# Fitting a helical minibinder to an acyl carrier protein

The site on the Paenibacillus acyl carrier protein posed a mixed chemical problem: aliphatic side chains and methionine lay among acidic and basic residues on a largely helical surface. Covering nonpolar groups is generally favorable, but stripping water from the charges beside them is costly.

Target sequence: MSEQLKSQLHTLVGEIIEVDDFASDAHLSEELSIDSMMLIEIVARIEQRYQVKVAEELLPQMTSVDAIYSVVSGLLSGESEAAAGASE

Starting minibinder, 93 residues: NESDEELRRRREFFKGAVRFFLKEQYEKLVKKGYDPEKVKKVLEEIEDDIFEELEEAFKEAEGLPEEERRNELVLALRRILSKYHKIIEEALQ

A model of the two together, with the target as the first chain:
Amino acid sequence: MSEQLKSQLHTLVGEIIEVDDFASDAHLSEELSIDSMMLIEIVARIEQRYQVKVAEELLPQMTSVDAIYSVVSGLLSGESEAAAGASE
Amino acid sequence: NESDEELRRRREFFKGAVRFFLKEQYEKLVKKGYDPEKVKKVLEEIEDDIFEELEEAFKEAEGLPEEERRNELVLALRRILSKYHKIIEEALQ
């Protein structure tokens, strides 16, 4: 369940940045040269696929697949409890 | 109408994304050694142009089904930011 989510997010990010082989903790902007265009596309796909709303204040902390996973799993587990972490 | 809050949230998100882009450009260019005041001036001048193009994209998308609207706005933002990324580079050469 949570492993599937992280794997899905890893694949989603990789498709947008056109890189298949990168660490889930790699800094997207510093190591993978992602820019704000790519990050916004990532967010839009996440919102569409998982039916969540990502506030713009979350953009600066979405710096790796691991960080994105933490944000998304928080949104999915409680909508208003993004900081509470994932359930199950 | 029901989507007014969603449209307002979407506008705020895209405006935040533009500000994030501009902050990213400022930090990158100053780190390269460009004059911070010149960089700030260039970025402030294009910010209004970006917001105008973004608002036009929102207006053009209003006639689309909700699912198509989201995708079209993302593509428009991608095009706008790519365009101005290039303009910034040329303005500072």
């Amino acid at each position: 369940m949570s492993e599937q989510l992280k794997s899905q997010l890893h694949t989603l990010v990789g498709e947008i940045i056109e890189v298949d082989d990168f660490a889930s903790d790699a800094h997207l902007s510093e190591e993978l040269s992602i820019d704000s265009m790519m990050l916004i596309e990532i967010v839009a796909r996440i919102e569409q696929r998982y039916q969540v709303k990502v506030a713009e204040e979350l953009l600066p902390q979405m710096t790796s697949v691991d960080a994105i996973y933490s944000v998304v799993s928080g949104l999915l587990s409680g909508e208003s409890e993004a900081a509470a972490g994932a359930s199950e | 109408n029901e989507s007014d809050e969603e449209l307002r949230r979407r506008r705020e998100f895209f405006k935040g994304a533009v500000r994030f882009f501009l902050k990213e450009q400022y930090e990158k260019l100053v780190k390269k050694g460009y004059d911070p005041e010149k960089v700030k001036k260039v970025l402030e001048e294009i910010e209004d142009d970006i917001f105008e193009e973004l608002e036009e994209a929102f207006k053009e998308a209003e006639g689309l089904p909700e699912e198509e609207r989201r995708n079209e706005l993302v593509l428009a933002l991608r095009r706008i930011l790519s365009k101005y990324h290039k303009i910034i580079e040329e303005a500072l050469q």

All structures and binding effects described here were computed rather than measured. Each design was made from the running best and compared with it, beginning with a starting sequence that could not be placed reliably on the target.

## The first helix and its neighbors

The first design combined two swaps in the binder's first helix, leucine 7 to alanine and arginine 9 to glutamate, and predicted affinity was roughly maintained. Neither new side chain settled against the target, and the starting sequence remained the running best.

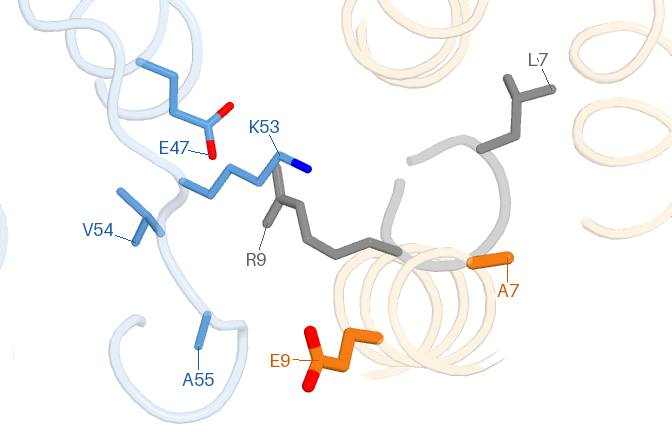
Arginine 9 to glutamate and leucine 7 to alanine, with old side chains in gray, new ones in orange, and target Glu47, Lys53, Val54 and Ala55 in blue. Dashes in these pictures mark polar contacts in a single prediction; the text follows the consensus of the predictions, so the two can differ.

Swapping phenylalanine 20 to histidine, together with leucine 77 to isoleucine in the third helix, made no appreciable difference to modelled binding. The binder's placement was uncertain both before and after, leaving no contacts to interpret, and neither swap was kept.

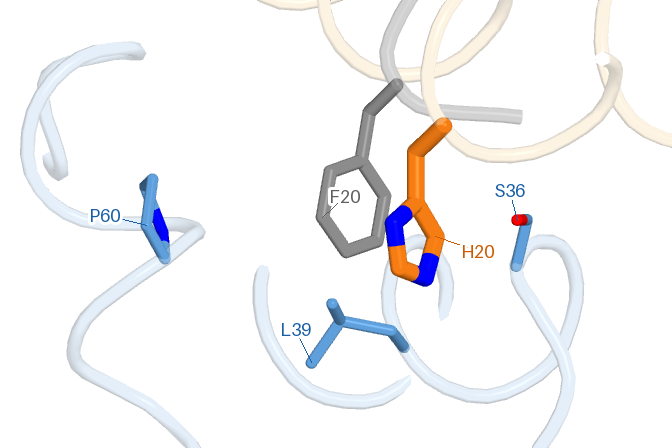
Phenylalanine 20 to histidine, with target Ser36, Leu39 and Pro60.

The design with phenylalanine 21 to tryptophan was expected to bind more avidly than the running best, and replaced it. A defined binding mode emerged, although the new indole only grazed target Ser36. So faint a contact did not explain the gain; the larger ring may have acted through the binder's own packing.

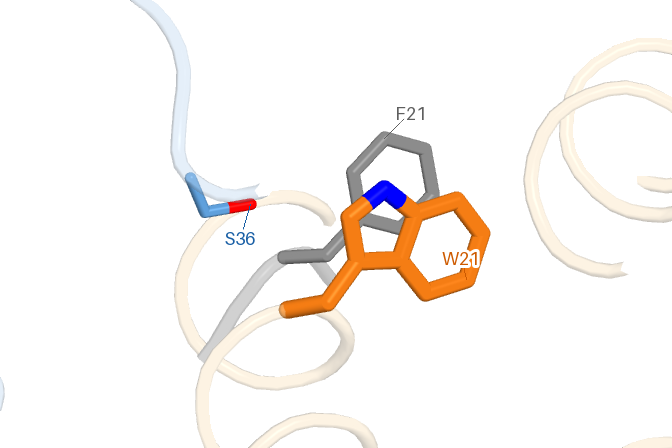
Phenylalanine 21 to tryptophan, with target Ser36.

Following arginine 9 to glutamate and alanine 17 to lysine, predicted affinity increased, and both swaps were carried forward. Binder Arg9 had rested against the similarly charged target Lys53, whereas Glu9 kept that packing and added a salt bridge. Binder Ala17 had touched only target Ile40, while Lys17 lay across Ile40 and Ala44 and paired with Glu47.

The binder also shifted. Its Phe13 moved from target Val43 and Leu59 to Lys53 and Val54, its Phe20 gained target Ile40, and its Arg10 gave up a salt bridge to target Glu47. Better charge matching plausibly helped, but neither swap could be credited alone.

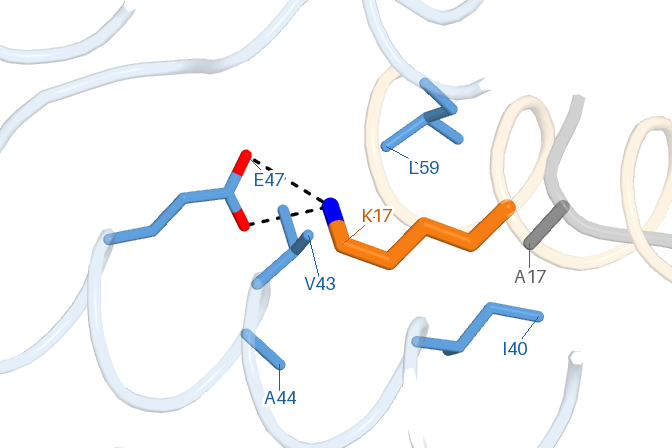
Alanine 17 to lysine, with target Ile40, Val43, Ala44, Glu47 and Leu59.

Glutamate 6 to valine worsened computed binding and was dropped. Binder Glu6 had brushed target Lys53, whereas valine made no lasting contact. A loose attraction to the lysine may have been lost, or the β-branched valine may have suited the helix less well.

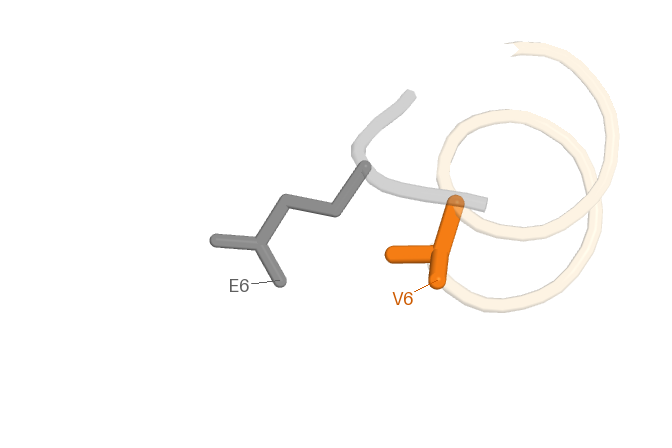
Glutamate 6 to valine, with no target residue near enough to be drawn.

## The two-helix binding face

The design with arginine 78 to tryptophan was expected to bind far less avidly than the running best. From the third helix, binder Arg78 had packed against target Glu41 and formed a salt bridge with it. With tryptophan the binder could no longer be placed reliably, suggesting that a bulky neutral ring was a poor partner for this carboxylate.

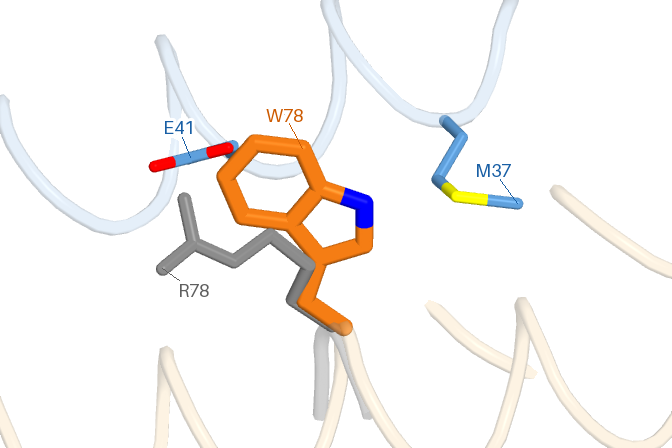
Arginine 78 to tryptophan, laid onto the earlier design's pose, with target Met37 and Glu41.

After glycine 16 to alanine, predicted affinity decreased sharply. Binder Gly16, in the first helix, had lain just within reach of target Glu56, and the alanine design had no well-defined binding mode. Alanine usually stabilizes a helix relative to glycine, so a lack of room for its methyl group seemed the likelier explanation.

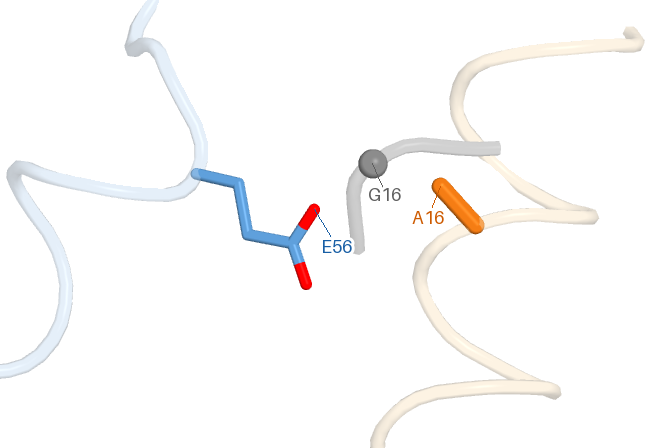
Glycine 16 to alanine, with target Glu56.

Phenylalanine 13 to tyrosine with lysine 17 to glutamine made modelled binding much worse. Binder Phe13 had covered target Lys53, Val54 and Ala55, while binder Lys17 had crossed target Ile40 and Ala44 to reach Glu47. The new design found no dependable orientation. Glutamine could not supply the salt bridge, and tyrosine added a hydroxyl to accommodate, so either could have been responsible.

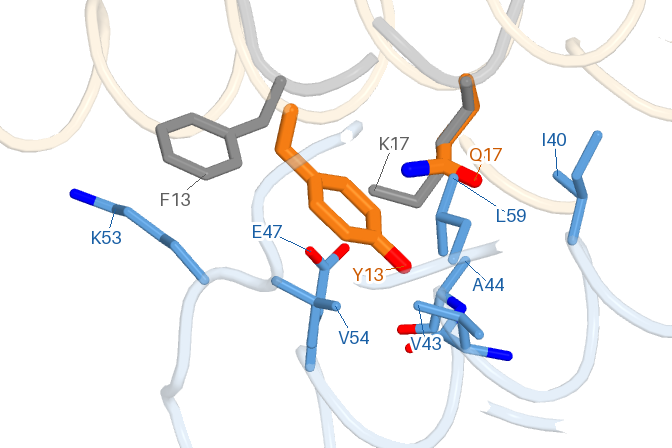
Lysine 17 to glutamine and phenylalanine 13 to tyrosine, laid onto the earlier design's pose, with target residues including Ile40, Ala44, Glu47 and Lys53.

With glutamate 24 to arginine and leucine 77 to valine, the binder was expected to bind far less avidly. Its Glu24 had rested on target Ser36 and its Leu77 on target Ile40, but after the swaps its position became uncertain. The charge reversal and the shorter hydrophobic side chain were both plausible causes. The running best still carried only Glu9, Lys17 and Trp21 as changes.

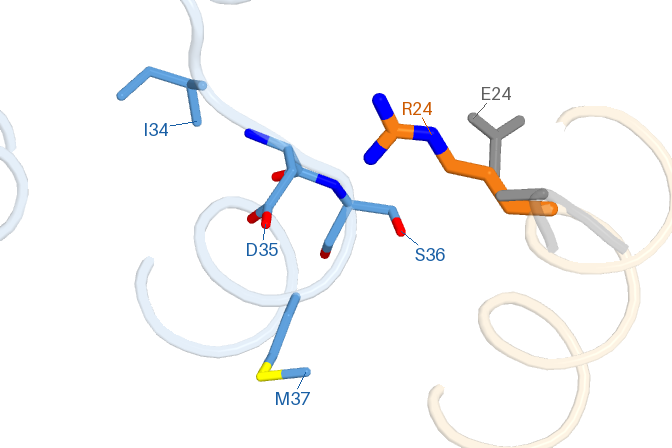
Glutamate 24 to arginine, laid onto the earlier design's pose, with target Ile34, Asp35, Ser36 and Met37.

## The polar edge around target Gln48

Following arginine 70 to glutamine, predicted affinity increased, giving a new running best. Binder Arg70 had simply leaned on target Gln48. Glutamine kept that contact and hydrogen-bonded to target Glu47 and the backbone of Ala44, suggesting that a shorter amide fitted this edge better. Nearby, binder Val74 gained target Glu41 and lost Ala44, while binder Glu9 and Arg78 lost their packing against target Lys53 and Glu41, respectively.

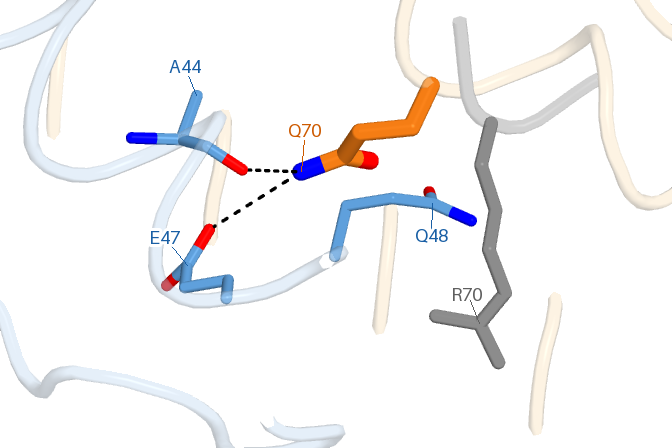
Arginine 70 to glutamine, with target Ala44, Glu47 and Gln48.

Returning glutamine 70 to arginine while swapping valine 74 to glutamine made computed binding much worse. The arginine only skimmed target Glu47 and Gln48, without either hydrogen bond. Binder Gln74 lay against target Glu41 and Ala44, where valine had met Glu41 and Arg45. Binder Asn71 also lost its hydrogen bond to target Arg45, and the first helix shed some packing. The reversal probably contributed, but the part played by Gln74 was not isolated.

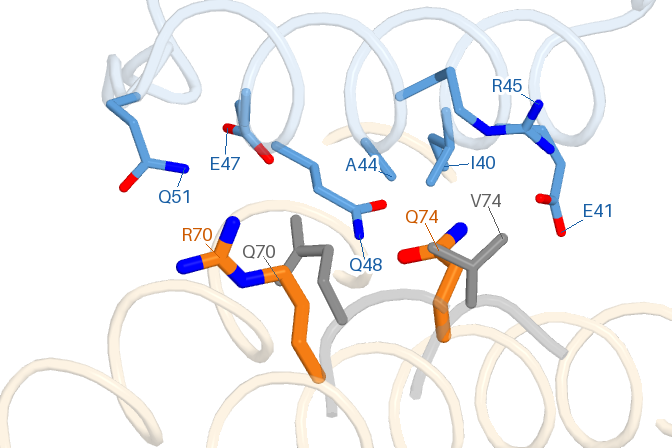
Glutamine 70 to arginine and valine 74 to glutamine, with target residues including Glu41, Ala44, Arg45, Glu47 and Gln48.

The design with glutamate 67 to glutamine and glutamine 70 to threonine was expected to bind less avidly than the running best. Binder residue 67 went from a marginal contact to a backbone hydrogen bond with target Gln48. Binder Thr70 still touched Gln48 but lost both of glutamine's hydrogen bonds, presumably for lack of reach. That loss may have outweighed the gains, which included renewed packing of binder Glu9 against target Lys53.

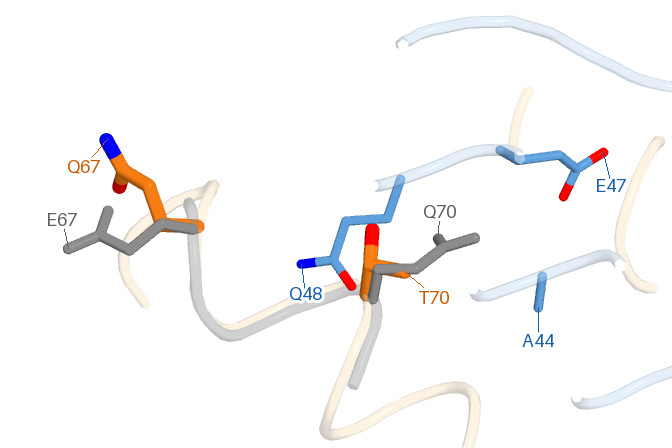
Glutamine 70 to threonine and glutamate 67 to glutamine, with target Ala44, Glu47 and Gln48.

## The target's hydrophobic patch and adjoining loop

After lysine 17 to arginine, predicted affinity fell steeply. Arginine preserved the contact with target Ile40 and the salt bridge to Glu47, but exchanged Ala44 for Leu59 and hydrogen-bonded to the backbone of Val54. Despite some new packing elsewhere, binder Phe13 lost target Val54 and Ala55, and binder Gln70 lost its bond to target Ala44. The larger guanidinium group apparently disturbed its neighbors, so charge alone seemed insufficient here.

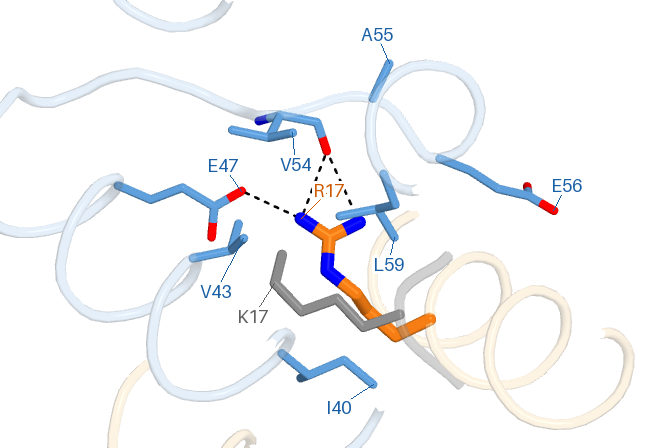
Lysine 17 to arginine, with target residues including Ile40, Glu47, Val54 and Leu59.

Phenylalanine 20 to valine made modelled binding far worse. The binder's ring had spanned target Leu39, Ile40, Leu59 and Pro60, and without it no convincing complex was obtained. Valine, although hydrophobic, was probably too small to cover this patch.

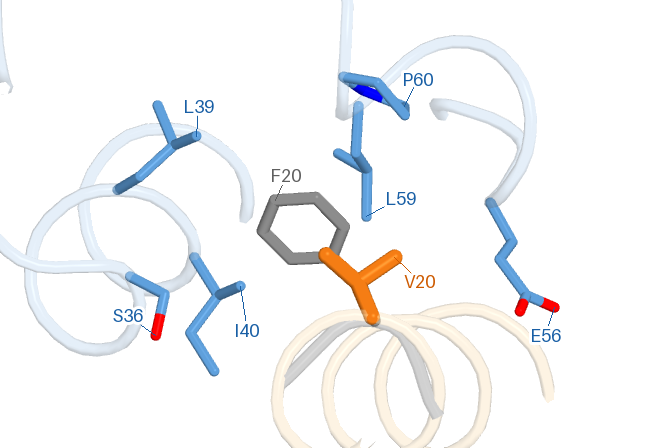
Phenylalanine 20 to valine, laid onto the earlier design's pose, with target residues including Leu39, Ile40, Leu59 and Pro60.

The design with asparagine 1 to serine and phenylalanine 13 to leucine was expected to bind more avidly, and became the running best. Binder residue 1 made no persistent target contact in either form. Binder Leu13 retained target Lys53 but relinquished Val54 and Ala55, and binder Gln70 lost its hydrogen bond to target Glu47. These losses did not explain the improvement, and neither swap was tested alone.

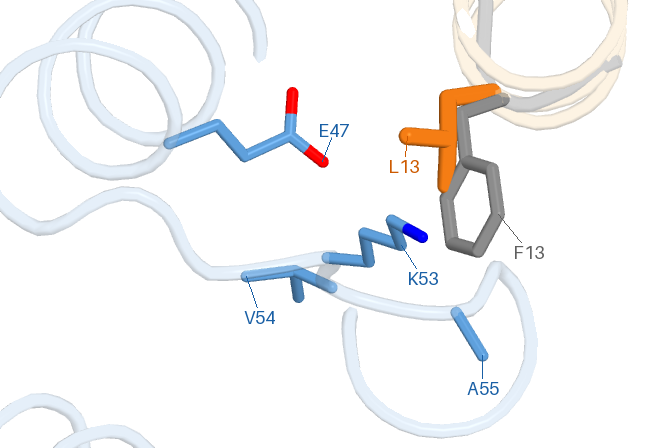
Phenylalanine 13 to leucine, with target Glu47, Lys53, Val54 and Ala55.

Following leucine 13 to arginine and phenylalanine 14 to leucine, predicted affinity decreased greatly. Binder Arg13 kept leucine's packing against target Lys53 and gained a salt bridge to Glu47, but brought positive charge close to that lysine. Binder Leu14 lost the ring's glancing contact with target Ala44. Target Glu56 also lost its packing with binder Arg19 and its salt bridge with binder Lys23. Repulsion may have contributed, as may removal of the ring, and both swaps were discarded.

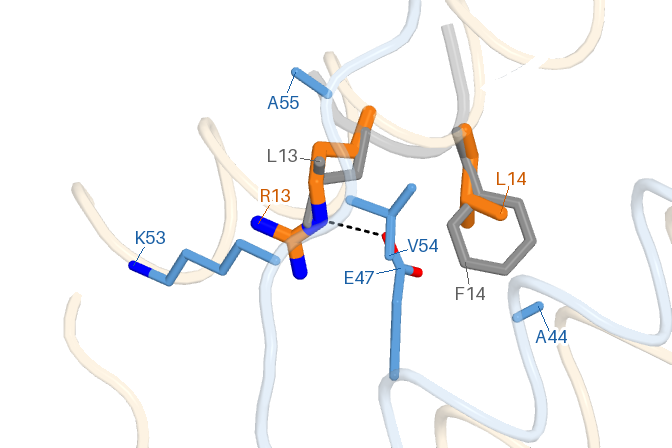
Leucine 13 to arginine and phenylalanine 14 to leucine, with target Ala44, Glu47, Lys53, Val54 and Ala55.

## The assembled interface

The best design overall carried Ser1, Glu9, Leu13, Lys17, Trp21 and Gln70. It adopted a well-defined binding mode and was predicted to bind far better than the starting sequence.

Final sequence: SESDEELRERRELFKGKVRFWLKEQYEKLVKKGYDPEKVKKVLEEIEDDIFEELEEAFKEAEGLPEEERQNELVLALRRILSKYHKIIEEALQ

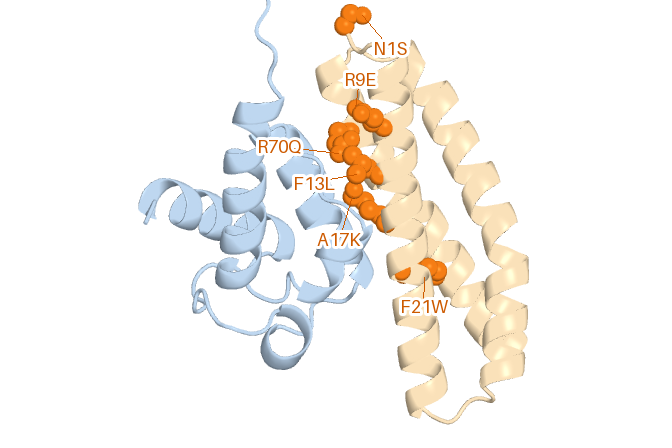
The whole final complex, with the target in pale blue, the binder in pale orange, and side chains that differ from the start as orange spheres.

The predictions favored a hydrophobic center bordered by matched polar groups. At the center, a large ring at binder position 20 covered target Leu39, Ile40, Leu59 and Pro60. Tryptophan was preferred at binder position 21, where it ultimately met target Ile40, while binder Leu77 and Leu81 lay against target Met37.

Around this center, the favored design paired binder Lys17 with target Glu47, binder Arg78 with target Glu41, binder Glu9 with target Lys53, and binder Arg19 and Lys23 with target Glu56. Along the polar edge, glutamine was preferred at binder position 70, reaching the backbone of target Ala44, beside hydrogen bonds from binder Asn71 to target Arg45 and from the backbone of binder Glu67 to target Gln48.

The predictions argued most strongly against enlarging binder Gly16, shrinking Phe20, replacing Arg78 with a bulky neutral ring, or treating arginine as equivalent to Lys17, and less strongly against valine at position 6. Arginine at binder position 13 and threonine at 70 also appeared unfavorable, although that evidence came only from paired swaps.